# Fitting a nanobody to a glycerophosphodiester phosphodiesterase

A protein surface that mixes greasy side chains with charges and exposed backbone poses an awkward chemical problem. A binder gains by covering the hydrophobic parts, but each polar group it buries loses contact with water and needs a new partner. Our site, on a glycerophosphodiester phosphodiesterase from Flavobacteriaceae, is such a surface: largely hydrophobic strands lie beside a lysine-rich helix end and loops carrying both charges.

The target sequence: MKTKILKMGHRGAMAYVAENTLESIKKALSYHVDGVEVDVHVCASGELVVFHDFTLDRITNGTGEISKYTLSELKKLRVKHEFEIPTLNEVLDLLDAKYIINIELKGKNTALKTCETIHYYIKEKGWSYSQFLVSSFQHHELEAVFACDKKIPLGVLTKASVAEAIEFAETIKASAIHPNVALLTSENVKTAQKKGYKVNTWTVNDSETIERVKAYGVDAIISDYPDRL

The starting binder, a 122-residue nanobody: QVQLQESGGGLVQPGGSLRLSCSASGSISDMDKVGWYRQALGKQRELVANINDVGGAYYIDSVKGRFTISRDNAKNMVYLQMNSLKPEDTAVYFCNAAKAEGAWGVNAEYYWGQGTQVTVSS

Predicted structure:
Amino acid sequence: MKTKILKMGHRGAMAYVAENTLESIKKALSYHVDGVEVDVHVCASGELVVFHDFTLDRITNGTGEISKYTLSELKKLRVKHEFEIPTLNEVLDLLDAKYIINIELKGKNTALKTCETIHYYIKEKGWSYSQFLVSSFQHHELEAVFACDKKIPLGVLTKASVAEAIEFAETIKASAIHPNVALLTSENVKTAQKKGYKVNTWTVNDSETIERVKAYGVDAIISDYPDRL
Amino acid sequence: QVQLQESGGGLVQPGGSLRLSCSASGSISDMDKVGWYRQALGKQRELVANINDVGGAYYIDSVKGRFTISRDNAKNMVYLQMNSLKPEDTAVYFCNAAKAEGAWGVNAEYYWGQGTQVTVSS
């Protein structure tokens, strides 16, 4: 049986619609992706919001640290003058248990609330554990999710070393490593897979690089241009 | 290669109850979701309820509070208890099982039964 390579929209379809918005995610879904990748922070009122940067300034009419604002305050802002900052709950409701999701733990102390949110959606909203993967560069956040629920699939992000990502992945029984595409070779993909790890690579946008990582046999490709996958 | 067979359908008056059963030819313990879909005459097949491998159940709004799904992994059975039945519940009901292929297994293998008719009519 041929192994399918999963098609993942980075922050939705950020090449086409403002990143980490419900509208960007809808756009990615229109390209028949398997799922989306999103970034989360805990805001001042305790909700998980979907946003990449630690500060609001680059893509919104707000300024300063996202963690300093309540959800109500954040909902008054606009991403690229058009769209609201979504909550993780709103993203999951949009996906309606029909897609997979990679939740990246970007902010501080996101692990507990993420774990609680996943439990709610599995218990109440028809999701299964296999539809979630929680990734991070922050090892302590992944350790906290592992301590909370060993069934939640984990992915170790790296832009430095595939080998070191595997070493950490062993300590938390992670399902996957998420190496930056610049780190990949045919050999290190196969080595990780022989050790039982999925290889999910990011961010792969140009057609030549897409074909190269497909030839390596990666398990998923995360792209700003999910239509090219 | 799991085969699913439904039973328990039939004709019932509004307000009545039926219990649908689905027997699997193999293990359902490794199925991520098992559940029930229905298809009324002239309509598309729609999800009714499913239940995941840890017992989390999902119901569409029109049946919530009236239908209860359960699974018995030891017996390879899936059940749908249907109470307070209404004429709009009339449909062919199909058992379904979905198996994920590892982490991120959406679009997994799907197994379908042949269907059992439920008719709610006075």

All structures and binding effects here are predicted by computer, not measured. Numbering runs sequentially along each chain, without an antibody scheme.

At the start, the binder's CDR1 loop hydrogen-bonds to the target through Asp32 and Lys33. CDR2 adds hydrogen bonds from Asn52 and packing from Val54. In CDR3, Trp104 lies against target Leu6, Met8, Ile100, Ile101, Asn102, Leu133 and Ala220. Each mutant is made from the best design so far, the baseline, and compared with it.

## 1. V106Y

The CDR3 swap V106Y leaves the calculation essentially indifferent. Binder Val106 has no steady target contact, whereas the longer tyrosine rests against target Leu6, Lys198 and Asp219 and hydrogen-bonds to Asn200. Binder Trp104 also picks up target Phe132. These additions look useful but bring no clear predicted gain, so the baseline keeps valine.

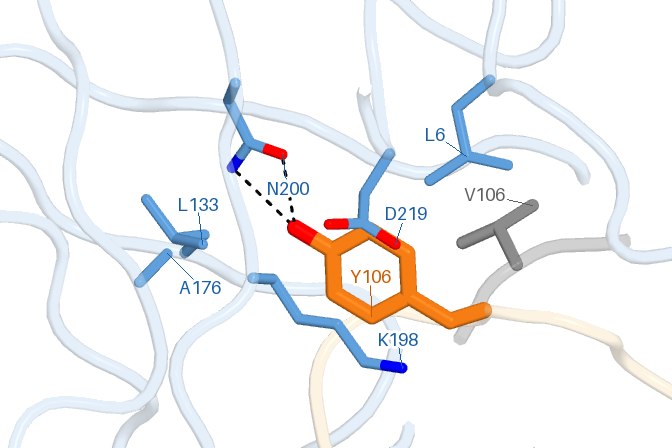
V106Y near target Leu6, Lys198, Asp219 and Asn200, with the old binder laid onto the new pose; the old side chain is gray, the new one orange and target residues blue. Each close-up shows one of several predicted models, with close polar atoms joined by dashes; the text follows the consensus of the predictions, so the two can differ.

## 2. V54A and G56S

Together, V54A and G56S in CDR2 are disfavored by the calculation. In the baseline, Val54 leans on target Ile122 in the helix, while Gly56 just grazes Ile122 and Lys123. Alanine offers less hydrophobic surface, and serine adds a side chain where there was none. Either might be the trouble, but the mutant has no reliable pose to examine. Both swaps are dropped.

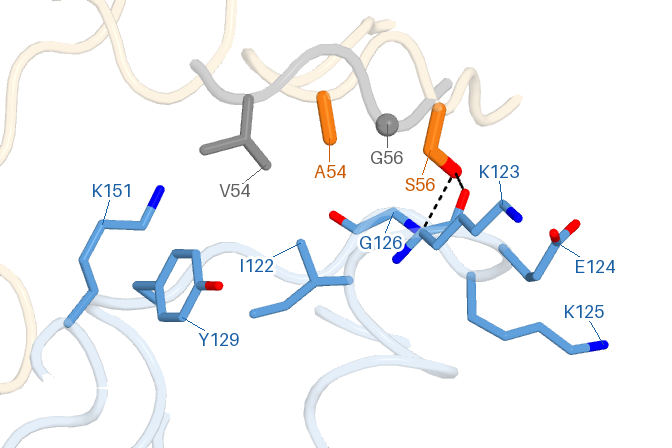
V54A and G56S beside target Ile122, Lys123 and Gly126.

## 3. N52F

The calculation strongly disfavors N52F, in CDR2. Binder Asn52 hydrogen-bonds to the backbone of target Ile122 and Trp127, where the helix gives way to a loop. Phenylalanine is bulkier and cannot make those bonds, which may explain why the mutant's placement becomes uncertain. Asparagine stays.

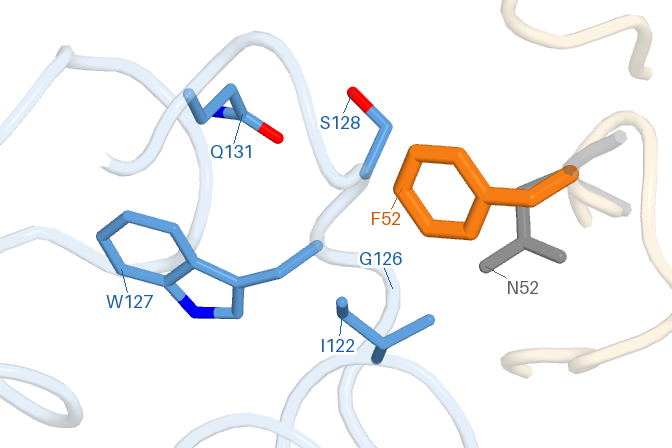
N52F near target Ile122 and Trp127, with the mutant laid onto the earlier pose.

## 4. D32S and D53S

Pairing D32S in CDR1 with D53S in CDR2 is heavily disfavored. Binder Asp32 hydrogen-bonds to target Ser130, and Asp53 only brushes Lys151. Serine is shorter and neutral, so it may fall short of Ser130, and the pair removes negative charge near a lysine-rich surface. No trustworthy pose emerges, and neither swap can be singled out or kept.

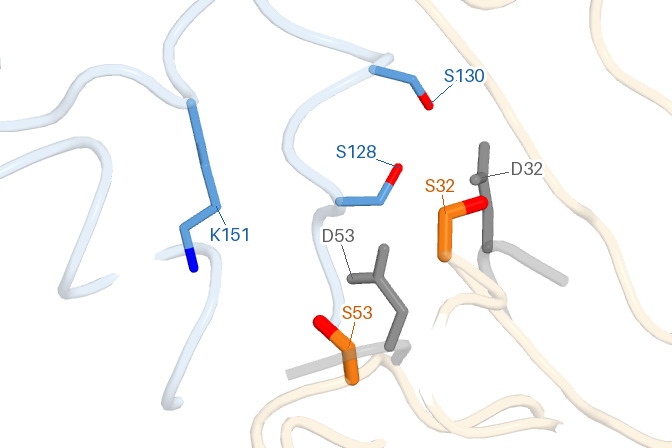
D32S and D53S with target Ser128, Ser130 and Lys151.

## 5. D32Y and G56A

D32Y in CDR1 with G56A in CDR2 is also disfavored by a wide margin. A large ring replaces the carboxylate that bonds to target Ser130, while a methyl group appears near target Ile122 and Lys123. The mutant cannot be placed with confidence. Asp32 and Gly56 both remain, though these paired swaps leave their separate importance unsettled.

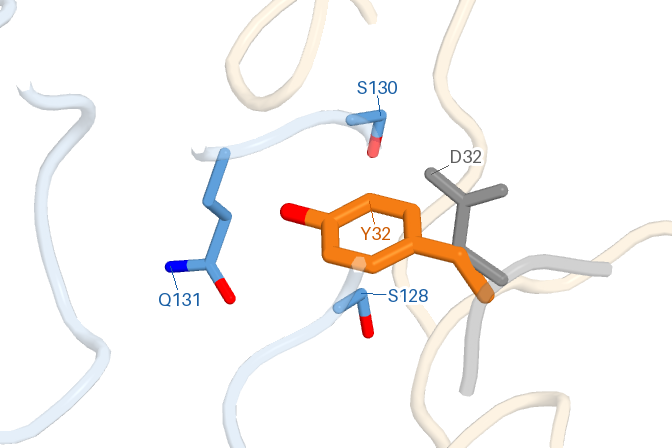
D32Y beside target Ser128, Ser130 and Gln131.

## 6. Y58R

Y58R, in CDR2, is favored by the calculation. Binder Tyr58 only skims target Lys125 and Gly126. Arginine instead lies along the loop of Asp96, Ala97 and Lys98, forming a salt bridge with Asp96 and a hydrogen bond to its backbone.

A long, flexible side chain with a positive tip suits an exposed aspartate, and this pairing probably outweighs the repulsion from nearby Lys98. The mutant becomes the baseline.

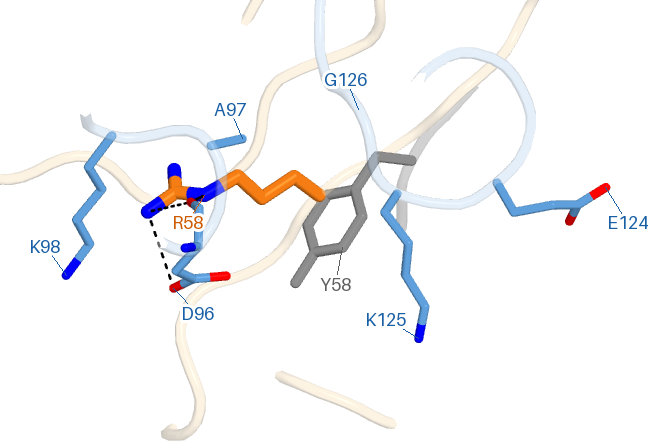
Y58R with target Asp96, Ala97, Lys98, Lys125 and Gly126.

## 7. K33S and N52Y

Combining K33S in CDR1 with N52Y in CDR2 is sharply disfavored. In the current baseline, binder Lys33 hydrogen-bonds to target Gln131 and to the backbone of Ala97 and Gly126. Serine is probably too short to span those partners, and tyrosine puts its polar tip far beyond where Asn52 meets the target backbone. The pose is unresolved and either swap could be responsible, so both are discarded.

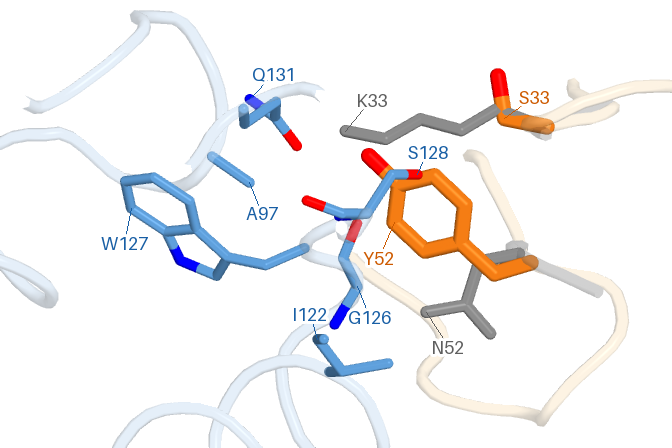
K33S and N52Y near target Ala97, Ile122, Gly126, Trp127 and Gln131, with the mutant laid onto the earlier pose.

## 8. N52L and G56L

The calculation disfavors the CDR2 pair N52L and G56L, and by a lot. Leucine is close to asparagine in size but cannot hydrogen-bond to the backbone of target Ile122 and Trp127. At binder position 56, it adds bulk where glycine lightly touches target Ile122, Lys123 and Gly126. Lost bonds and crowding are both plausible, with no dependable pose to tell them apart. The baseline stands.

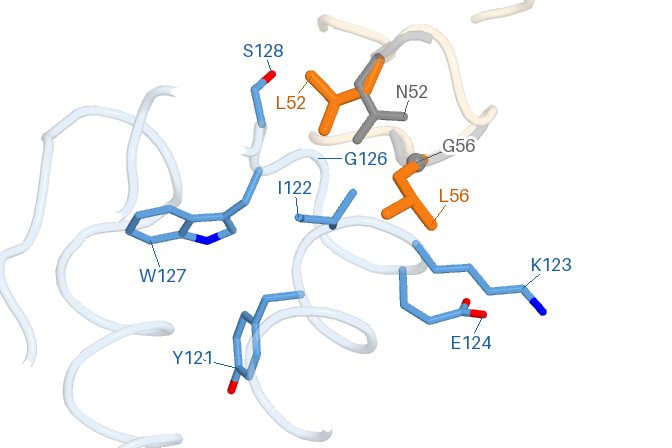
N52L and G56L near target Ile122, Lys123, Gly126 and Trp127, with the mutant laid onto the earlier pose.

## 9. N52Q

On its own, N52Q is strongly disfavored. Glutamine keeps the amide that binder Asn52 presents to target Ile122 and Trp127 and adds just one methylene, yet the mutant finds no convincing pose. Backbone partners have little freedom to adjust, so the likely requirement is a polar group at exactly the right reach. That reading also fits the phenylalanine, tyrosine and leucine mutants. Asn52 is retained.

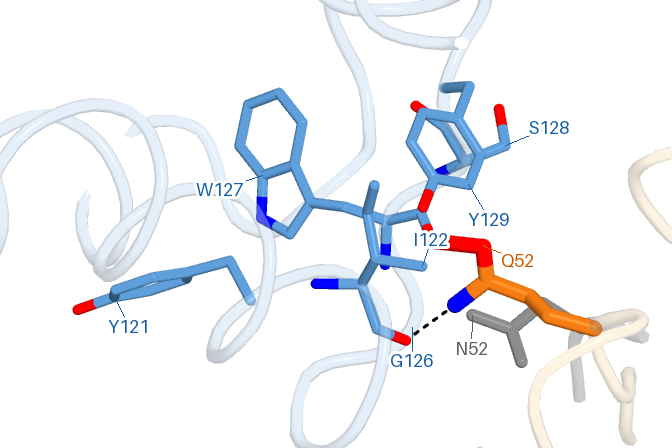
N52Q beside target Ile122, Gly126 and Trp127.

## 10. G55Y and A57P

G55Y and A57P, both in CDR2, are together heavily disfavored by the calculation. Binder Gly55 makes glancing contact with target Lys123, as Ala57 does with Glu124, Lys125 and Gly126. Such light contacts do not explain so large a penalty. Losing a flexible glycine and adding a rigid proline may distort the loop, but the predicted complex is too uncertain to show it. Neither swap is kept.

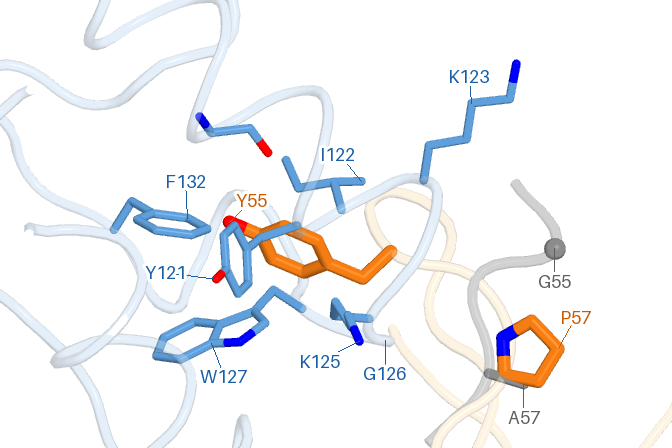
G55Y and A57P near target Lys123, Lys125 and Gly126, with the mutant laid onto the earlier pose.

## 11. R58F

R58F, in CDR2, is disfavored to a large degree. Phenylalanine can offer target Asp96 neither the salt bridge nor the backbone hydrogen bond of binder Arg58, and confidence in the pose disappears. This supports a preference for positive charge here. It cannot be the whole story, since the starting design holds a pose with uncharged tyrosine. Arginine remains.

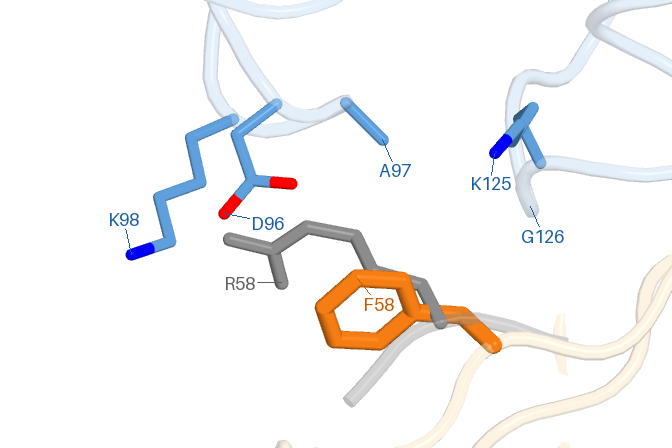
R58F with target Asp96, Ala97 and Lys98.

## 12. V106Y

Tried on the Arg58 baseline, V106Y is neither favored nor disfavored. Here binder Val106 touches target Leu6, while the tyrosine finds no lasting partner. Binder Trp104 gains target Phe132, and the backbone hydrogen bond to target Ser130 passes from Trp104 to Gly105. CDR3 seems to rearrange without net benefit, and valine stays.

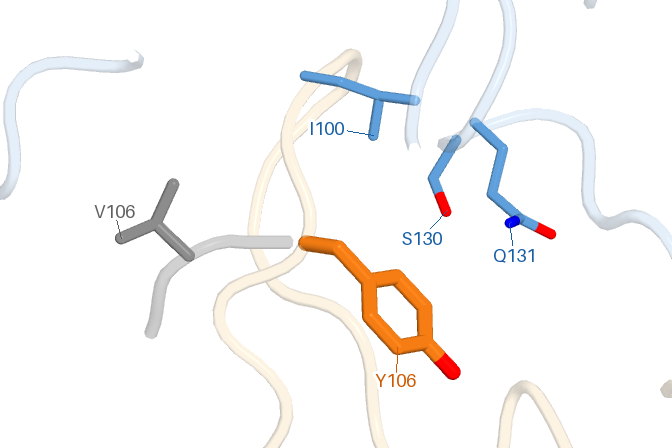
V106Y with target Ile100, Ser130 and Gln131, with the old binder laid onto the new pose.

## 13. A103G and E109Y

The calculation favors the CDR3 pair A103G and E109Y. Binder Ala103 sits against target Pro153, whereas glycine only grazes Pro153 and Ser130. Position 109 has no steady target contact as either residue.

The clearer change is in binder Trp104. It gives up its backbone bond to target Ser130, gains a hydrogen bond to the backbone of Gln131, and now packs against Phe132 and Pro153. A flexible glycine next door may let it settle better, though an indirect effect of Tyr109 is also possible. Both swaps enter the baseline.

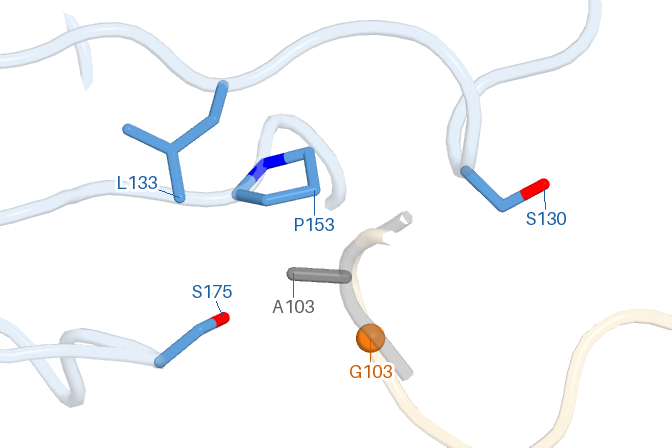
A103G near target Ser130, Leu133 and Pro153.

## 14. V106Y and A108I

V106Y together with A108I, both in CDR3, is favored by the calculation. Binder Val106 now touches target Lys4, Leu6 and Asp34. Tyrosine keeps Leu6, lies against Lys198 and Asp219, and hydrogen-bonds to Asn200, a mixed patch that suits a ring with a polar tip. Position 108 makes no steady target contact before or after, and binder Trp104 loses target Pro153.

The same tyrosine contacts bring no clear gain in the first mutant, so they alone do not explain this one. Ile108 or the previous CDR3 swaps may help shape the loop. Both new swaps are carried forward.

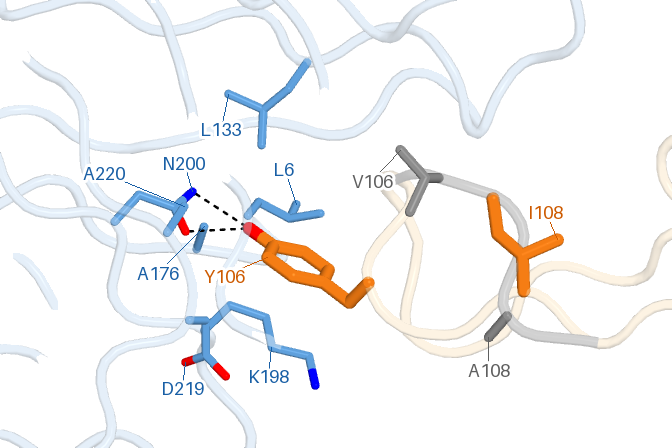
V106Y and A108I with target Leu6, Lys198, Asn200 and Asp219, with the old binder laid onto the new pose.

## What this target wants

The best design carries Y58R, A103G, V106Y, A108I and E109Y. The calculation strongly favors it over the start and models its interface with confidence.

Its sequence: QVQLQESGGGLVQPGGSLRLSCSASGSISDMDKVGWYRQALGKQRELVANINDVGGARYIDSVKGRFTISRDNAKNMVYLQMNSLKPEDTAVYFCNAAKAEGGWGYNIYYYWGQGTQVTVSS

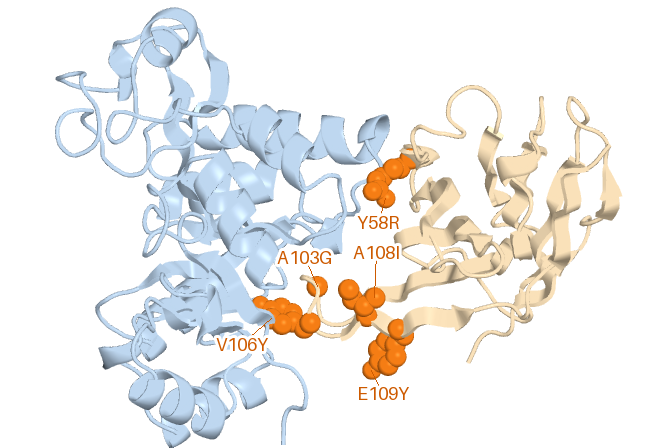
The final complex, with the target pale blue, the binder pale orange and side chains that differ from the start as orange spheres.

The predictions favor precisely placed polar side chains in CDR1 and CDR2. The best evidence is for a short amide at binder position 52, facing the backbone of target Ile122 and Trp127, and for arginine at 58, paired with target Asp96. Binder Asp32 bonds to target Ser130, and Lys33 to Ala97, Gly126 and Gln131. Both look worth keeping, although they are changed only in paired swaps.

In CDR3, the favored design has a large aromatic side chain on the hydrophobic strands. Trp104, never itself swapped, covers target Leu6, Met8, Ile100, Ile101, Phe132 and Leu133 and bonds to the Ile101 backbone, while binder Gly105 bonds to the backbone of target Ser130. Tyrosine at binder position 106 reaches target Asn200, but is favored only in company with Gly103, Ile108 and Tyr109.

The predictions argue against lengthening Asn52 or making it hydrophobic, and against an aromatic ring in place of Arg58. They also suggest leaving the small residues at binder positions 54 to 57 alone: even where these hardly touch the target, every mutant that alters one is disfavored.